# Design review of a minibinder against an archaeal polyketide cyclase

The target was a polyketide cyclase from a Nitrosopumilaceae archaeon, possibly a single domain of it.

Target sequence: MTITFEKFTSVQIEQVFDVATDFESFQNKMGNFFPSIRIISVRPNTTLVEEHINLAGKEMVVMAKHIIEKPTLHETFIVGGDAKGSHITENFQQTSNGTKITITVDFKSKGKMRLSGMFSKGKFENEFPKIYDKLILIAES

Starting binder: SEKEERELFRKAFKENDDFWDEFWEAYKDLARHKPFSKHSKGGKGKASKEAEELLDKFEKAFLKAVRQ

All structures and effects on binding described here were computed by a model, not measured.

Step 1. The model suggested that L55→Y, in the binder's second helix, left affinity far higher than before. The starting design had no reliable placement on the target, whereas this variant settled with Y55 against target L48 and hydrogen bonded to target K65. A tyrosine can cover a hydrophobic side chain with its ring while offering its hydroxyl to a polar neighbour, which plausibly suited this mixed patch of strands. The variant became the template, the best design so far and the basis for further edits.

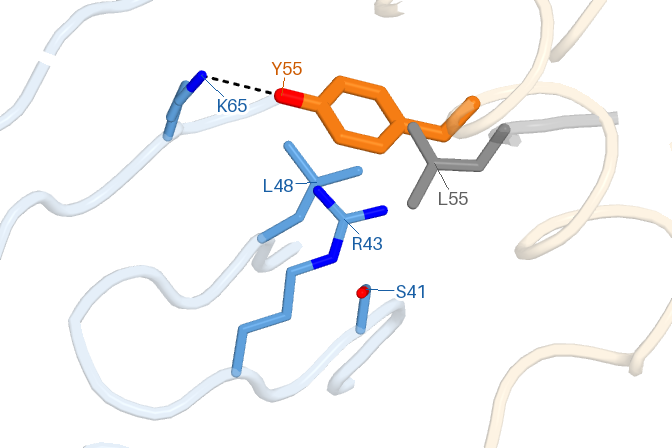
L55→Y beside target S41, R43, L48 and K65, with the old side chain in gray, the new one in orange and target residues in blue. These views use one predicted model apiece and draw its polar contacts as dashes; the text follows the consensus of the predictions, so the two can differ.

Step 2. With F13→L in the first helix, the binder was predicted to associate less readily than the template. F13 had lain across target F77, I78, V79 and G85. Leucine kept only F77 of these and turned to target K65 and I67, while binder R6 lost its hold on target N45 and T46. The smaller side chain probably could not span the same surface, and F13 stayed.

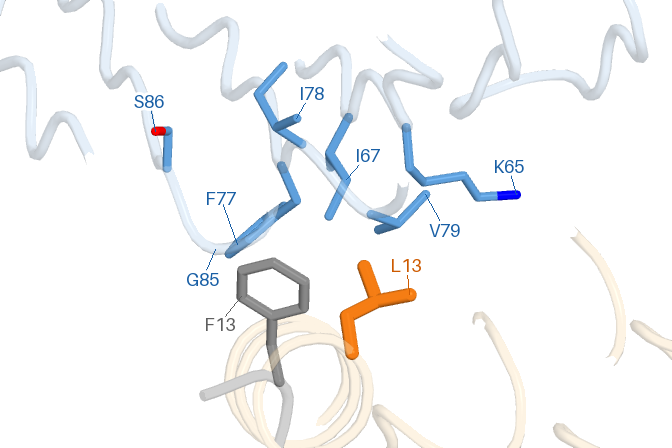
L13 and F13 compared in the F13→L edit, near target K65, I67, F77, I78, V79 and G85.

Step 3. Y27→R, further along the first helix, was expected to weaken binding severely. Y27 had rested on target I40, E50 and M63 and formed a hydrogen bond to E50. With arginine, the model could no longer place the binder with confidence. Although arginine could in principle pair with a glutamate, it was presumably a poor substitute for a ring between two hydrophobic residues. The edit was dropped.

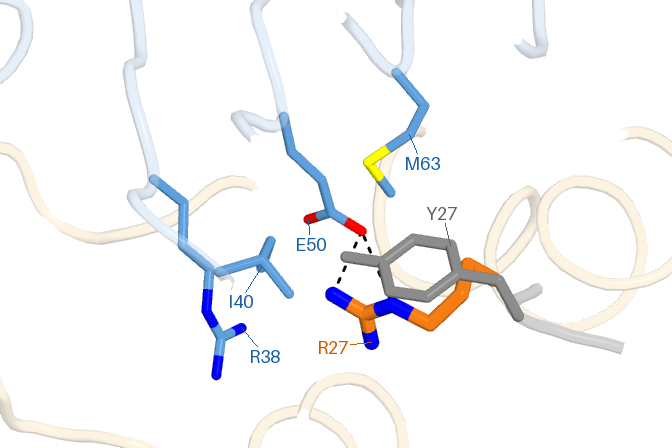
Y27→R with target R38, I40, E50 and M63.

Step 4. The F9→I variant was predicted to lose much of the template's affinity. F9, in the first helix, had touched target K65, F77 and V79, and isoleucine left no dependable binding arrangement. Isoleucine is hydrophobic too, but it is shorter and branches close to the backbone, so the reach or flat face of the ring probably mattered. F9 was retained.

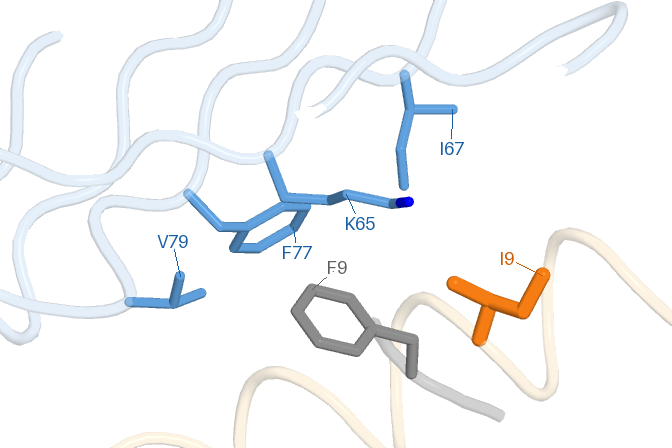
F9→I among target K65, I67, F77 and V79.

Step 5. The modelled interaction of the R10→D variant lost strength against the template. From the first helix, R10 had formed salt bridges with target E69 and E75 and packed against I67 and F77. Aspartate kept only the F77 contact, the binder shifted, and its R6 came away from target N45 and T46. A short acidic side chain could not replace either salt bridge, which likely contributed to the decline. The template kept R10.

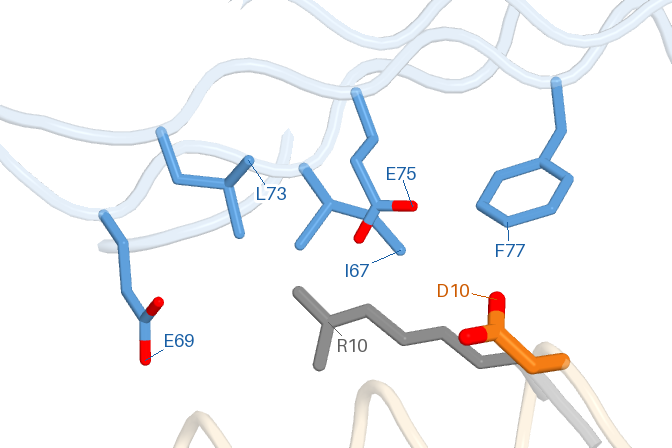
R10→D near target I67, E69, E75 and F77.

Step 6. For R10→Y, the computed effect on binding was strongly unfavorable. Arginine's packing and salt bridges gave way to a complex that the model could not settle. Tyrosine offered a ring for target F77 and a hydroxyl for the glutamates, but these were apparently no replacement for a positive charge on a flexible chain. It was not adopted.

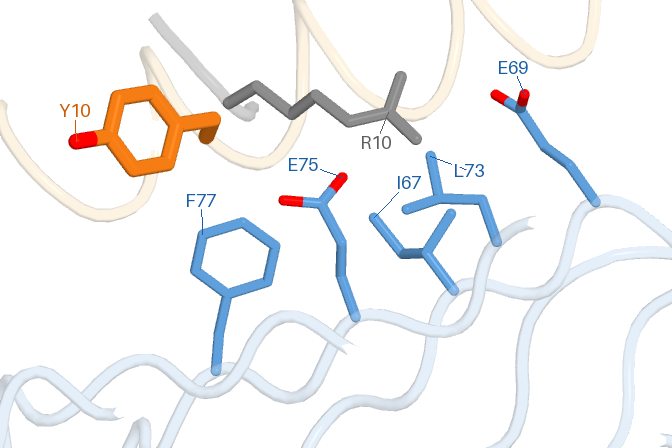
R10→Y alongside target I67, E69, L73, E75 and F77.

Step 7. The model suggested that R10→F left affinity far below that of the template. Again no trustworthy placement emerged. Phenylalanine might have suited target I67 and F77, but it had nothing to offer E69 and E75, and any packing it could add seemed not to compensate. The template was unchanged.

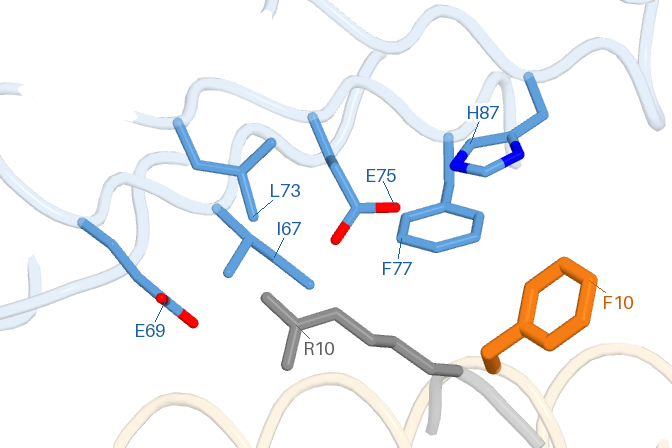
R10→F with target I67, E69, E75, F77 and H87.

Step 8. Carrying R32→K, late in the first helix, the binder was predicted to associate about as readily as the template. Neither residue made a lasting contact with the target, and the one addition elsewhere was binder Y55 touching target S41. Exchanging one positive side chain for another away from the interface probably changed little. With no clear gain, R32 stayed.

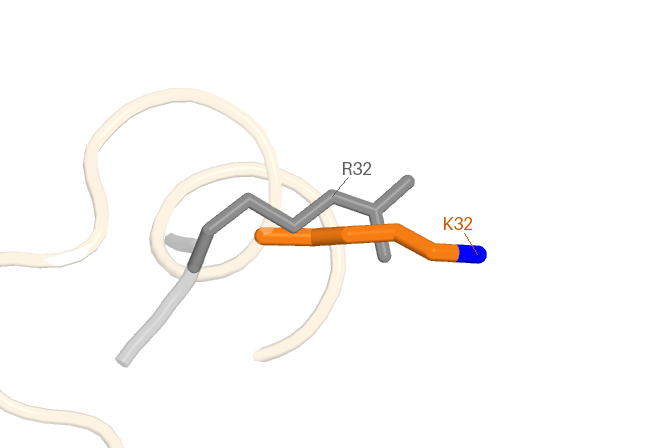
R32→K, with no target residue close enough to be drawn.

Step 9. F13→D was expected to weaken binding. Aspartate gave up the ring's contacts with target F77, I78, V79 and G85 and formed a salt bridge with target K65. The binder moved, bringing its W20 onto target L48 and M63 and its F23 onto target I40, while its R6 left target N45 and T46. The new ion pair and packing apparently did not repay these losses, and the edit was set aside.

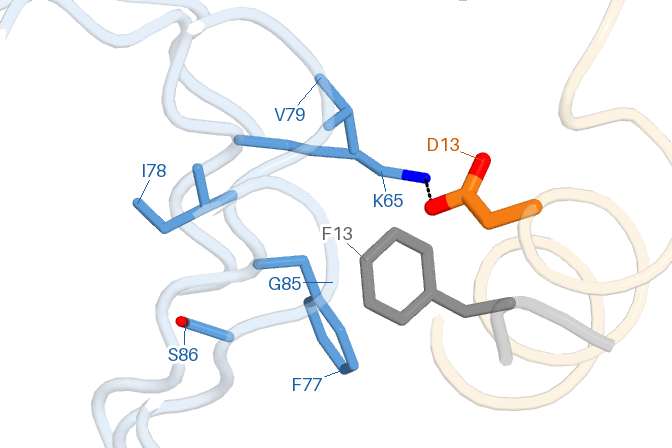
F13→D facing target K65, F77, I78, V79 and G85.

Step 10. The R10→I variant was predicted to suffer a large loss of affinity, with no credible bound arrangement in place of arginine's contacts. All four replacements at this position had removed the positive charge and fared worse, consistent with a need to pair with target E69 and E75. The contacts did not explain why aspartate, which should repel those glutamates, did less harm than the three uncharged residues. R10 remained.

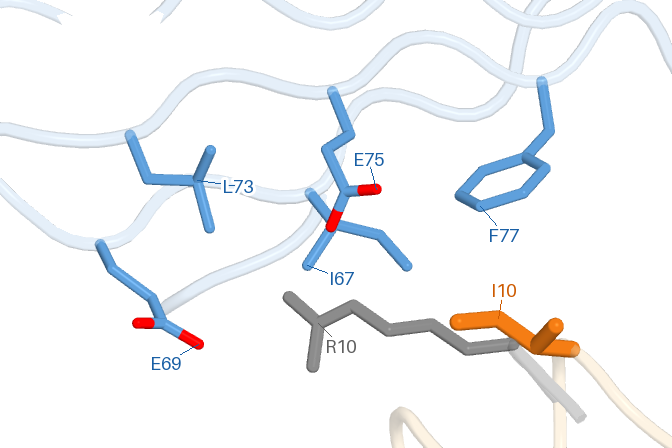
R10→I next to target I67, E69, L73, E75 and F77.

Step 11. The modelled interaction of the F13→I variant was weaker than the template's. Isoleucine touched only target F77, leaving behind I78, V79 and G85. Binder F9 picked up target I67, but binder R6 lost its hydrogen bond to target N45 and its contact with T46. As with leucine, an aliphatic side chain seemed unable to cover what the ring had covered, so F13 was kept.

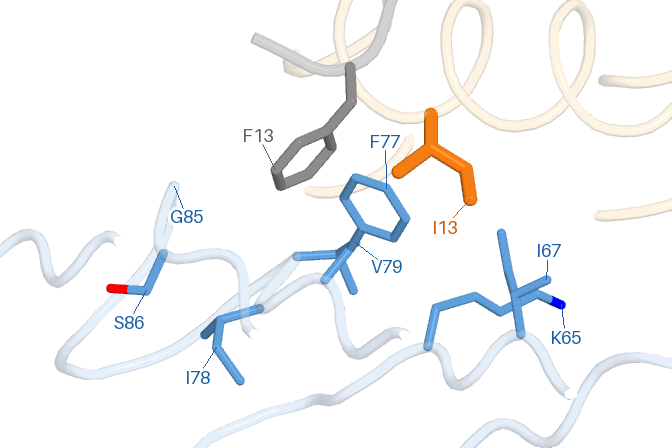
F13→I with target K65, I67, F77, I78, V79 and G85.

Step 12. G42→Q, in the loop between the binder's helices, had essentially no computed effect on binding. Glycine had only grazed target Q27, and glutamine found no consistent partner. The position appeared to have room for a side chain, but a neutral polar one brought no evident benefit and was not carried forward.

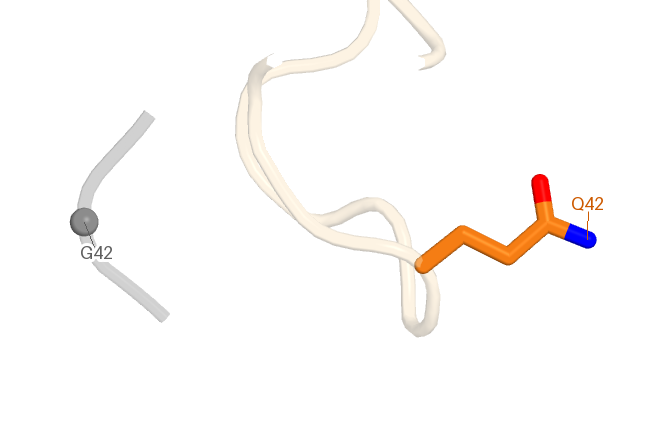
G42→Q, with the old binder laid onto the new pose and no target residue near enough to draw.

Step 13. The model suggested that A51→L, in the second helix, left affinity lower than before. Alanine had lightly brushed target I40, and leucine, despite its size, made no stable contact with the target. The larger side chain may have fitted poorly, though so small a change in contacts did not account for the result. A51 stayed.

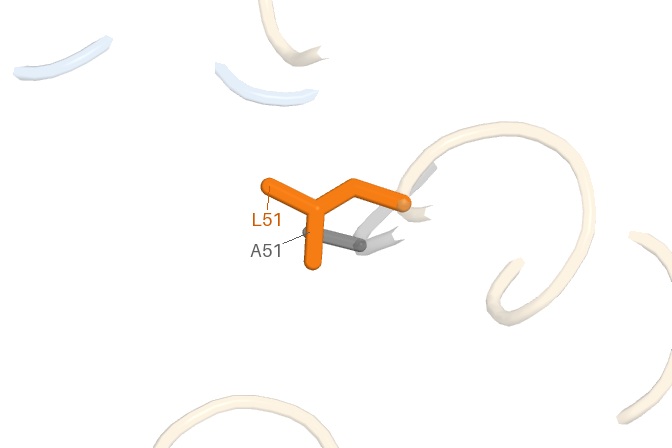
A51→L, with no target residue within drawing range.

Step 14. With G42→R in the loop, the binder was predicted to associate far more readily than the template. Glycine's faint contact with target Q27 was replaced by an equally marginal one with target E24. Elsewhere, binder E52 gained a hydrogen bond to target S41, while binder R6 lost target T46 and binder F9 lost target V79. Since glutamine had made no difference here, attraction between arginine and E24 may have helped, but no salt bridge appeared and the contacts did not explain so large a gain. This variant, carrying Y55 and R42, became the template.

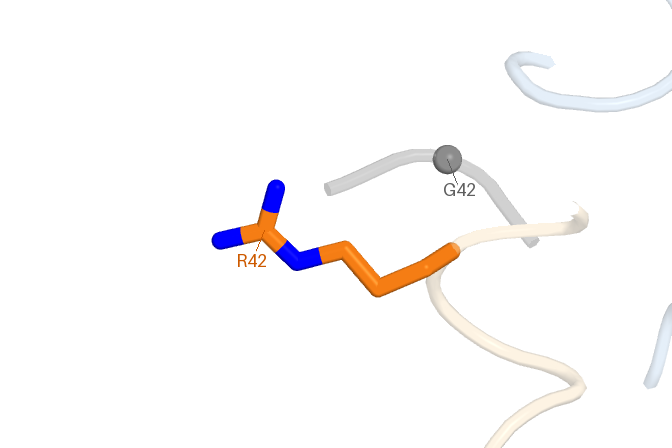
G42→R, with the old binder laid onto the new pose and no target residue close enough to be shown.

Step 15. S40→M, in the same loop, was expected to reduce binding. Serine had scarcely met target Q27, whereas methionine packed against target V61 and the binder shifted. Binder R42 reached target P35 and S36, but binder K14 came close to the like-charged target K108. Hydrogen bonds from binder D17 to target K84 and from binder E52 to target S41 were lost, as was the contact of binder F36 with target R38. The new hydrophobic contact seemed to cost more elsewhere than it returned, and S40 was retained.

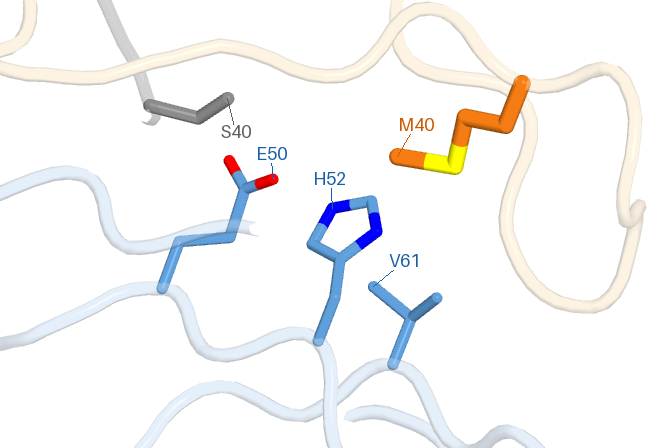
S40→M near target E50, H52 and V61, with the old binder laid onto the new pose.

Step 16. The F36→I variant, also a loop edit, was predicted to gain affinity. Both residues packed against target R38, so the visible difference lay elsewhere, with binder F23 and Y55 each gaining contact with target V79. The more compact side chain may have let the helices seat better on the strands. The edit joined Y55 and R42 in the new template.

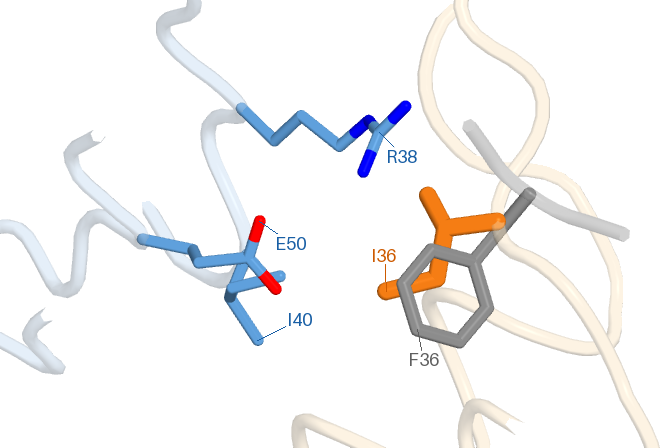
F36→I beside target R38, I40 and E50.

Step 17. The modelled interaction of the K44→P variant was much weaker than the template's. Lysine, in the loop, had no regular target partner, while proline packed against target E24 and I37 and the binder changed position. Binder R6, R10 and F13 gained contacts with target E69, I67 and I78, respectively. However, binder D17 left target G85, binder F23 left target V79, and binder W24 left target V61. Proline restricts the backbone and may have reshaped the loop enough to unseat the middle of the first helix. The edit was discarded.

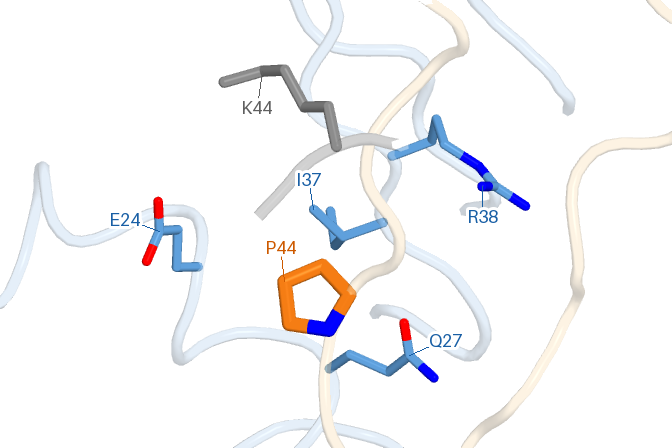
K44→P with target E24, Q27, I37 and R38, the old binder laid onto the new pose.

Step 18. For F13→N, the computed effect on binding was highly unfavorable. In this template F13 had covered target F77, V79 and G85, and with asparagine the model found no convincing placement. A small polar side chain presumably left that surface uncovered. Asparagine also lacked the charge that had let aspartate pair with target K65, although those two edits were made on different templates. F13 stayed.

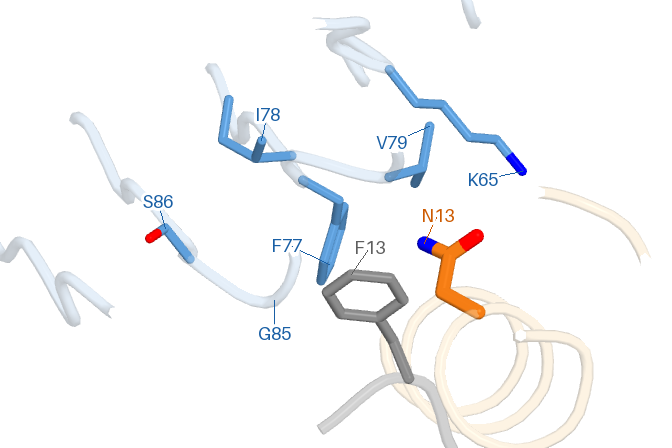
F13→N near target K65, F77, I78, V79 and G85.

The best design overall was the template from step 16, combining L55→Y, G42→R and F36→I. It was predicted to bind far better than the starting design, with a confidently modelled interface.

Final binder: SEKEERELFRKAFKENDDFWDEFWEAYKDLARHKPISKHSKRGKGKASKEAEELYDKFEKAFLKAVRQ

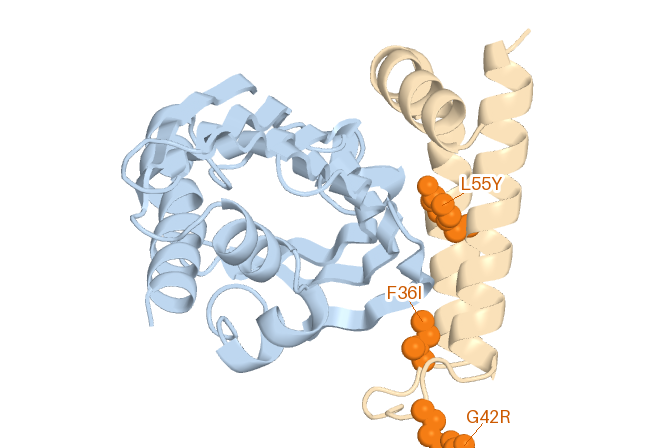
The whole final complex, with the target in pale blue, the binder in pale orange and the side chains that differ from the start as orange spheres.

The predictions favored a binder that laid aromatic side chains across the target's strands. Binder F9 covered target K65 and F77, F13 covered target F77, V79 and G85, and Y27 rested on target M63 while hydrogen bonding to E50. Every replacement tried at these positions lowered predicted binding. Binder W20, F23 and W24 extended the packing over target V61, M63 and V79, though they were never edited. In the second helix, Y55 was favored over leucine and ended up against target L48 and V79, without its early hydrogen bond to K65.

Around these rings, the predictions favored complementary charge, most clearly binder R10 paired with target E69 and E75. The other salt bridges were not tested by edits. They joined binder R6 to target E69, binder D17 to target K84 and K108, binder D21 to target K84, binder E52 and D56 to target R43, and binder E59 to target K65. In the loop, the model preferred isoleucine at position 36 and arginine at 42, for reasons the contacts left uncertain.

The predictions argued against smaller side chains at binder positions 9 and 13, arginine at 27, loss of the positive charge at 10, and leucine in place of A51. They also disfavored methionine at 40 and proline at 44, each of which added a loop contact but displaced the binder from contacts it already had.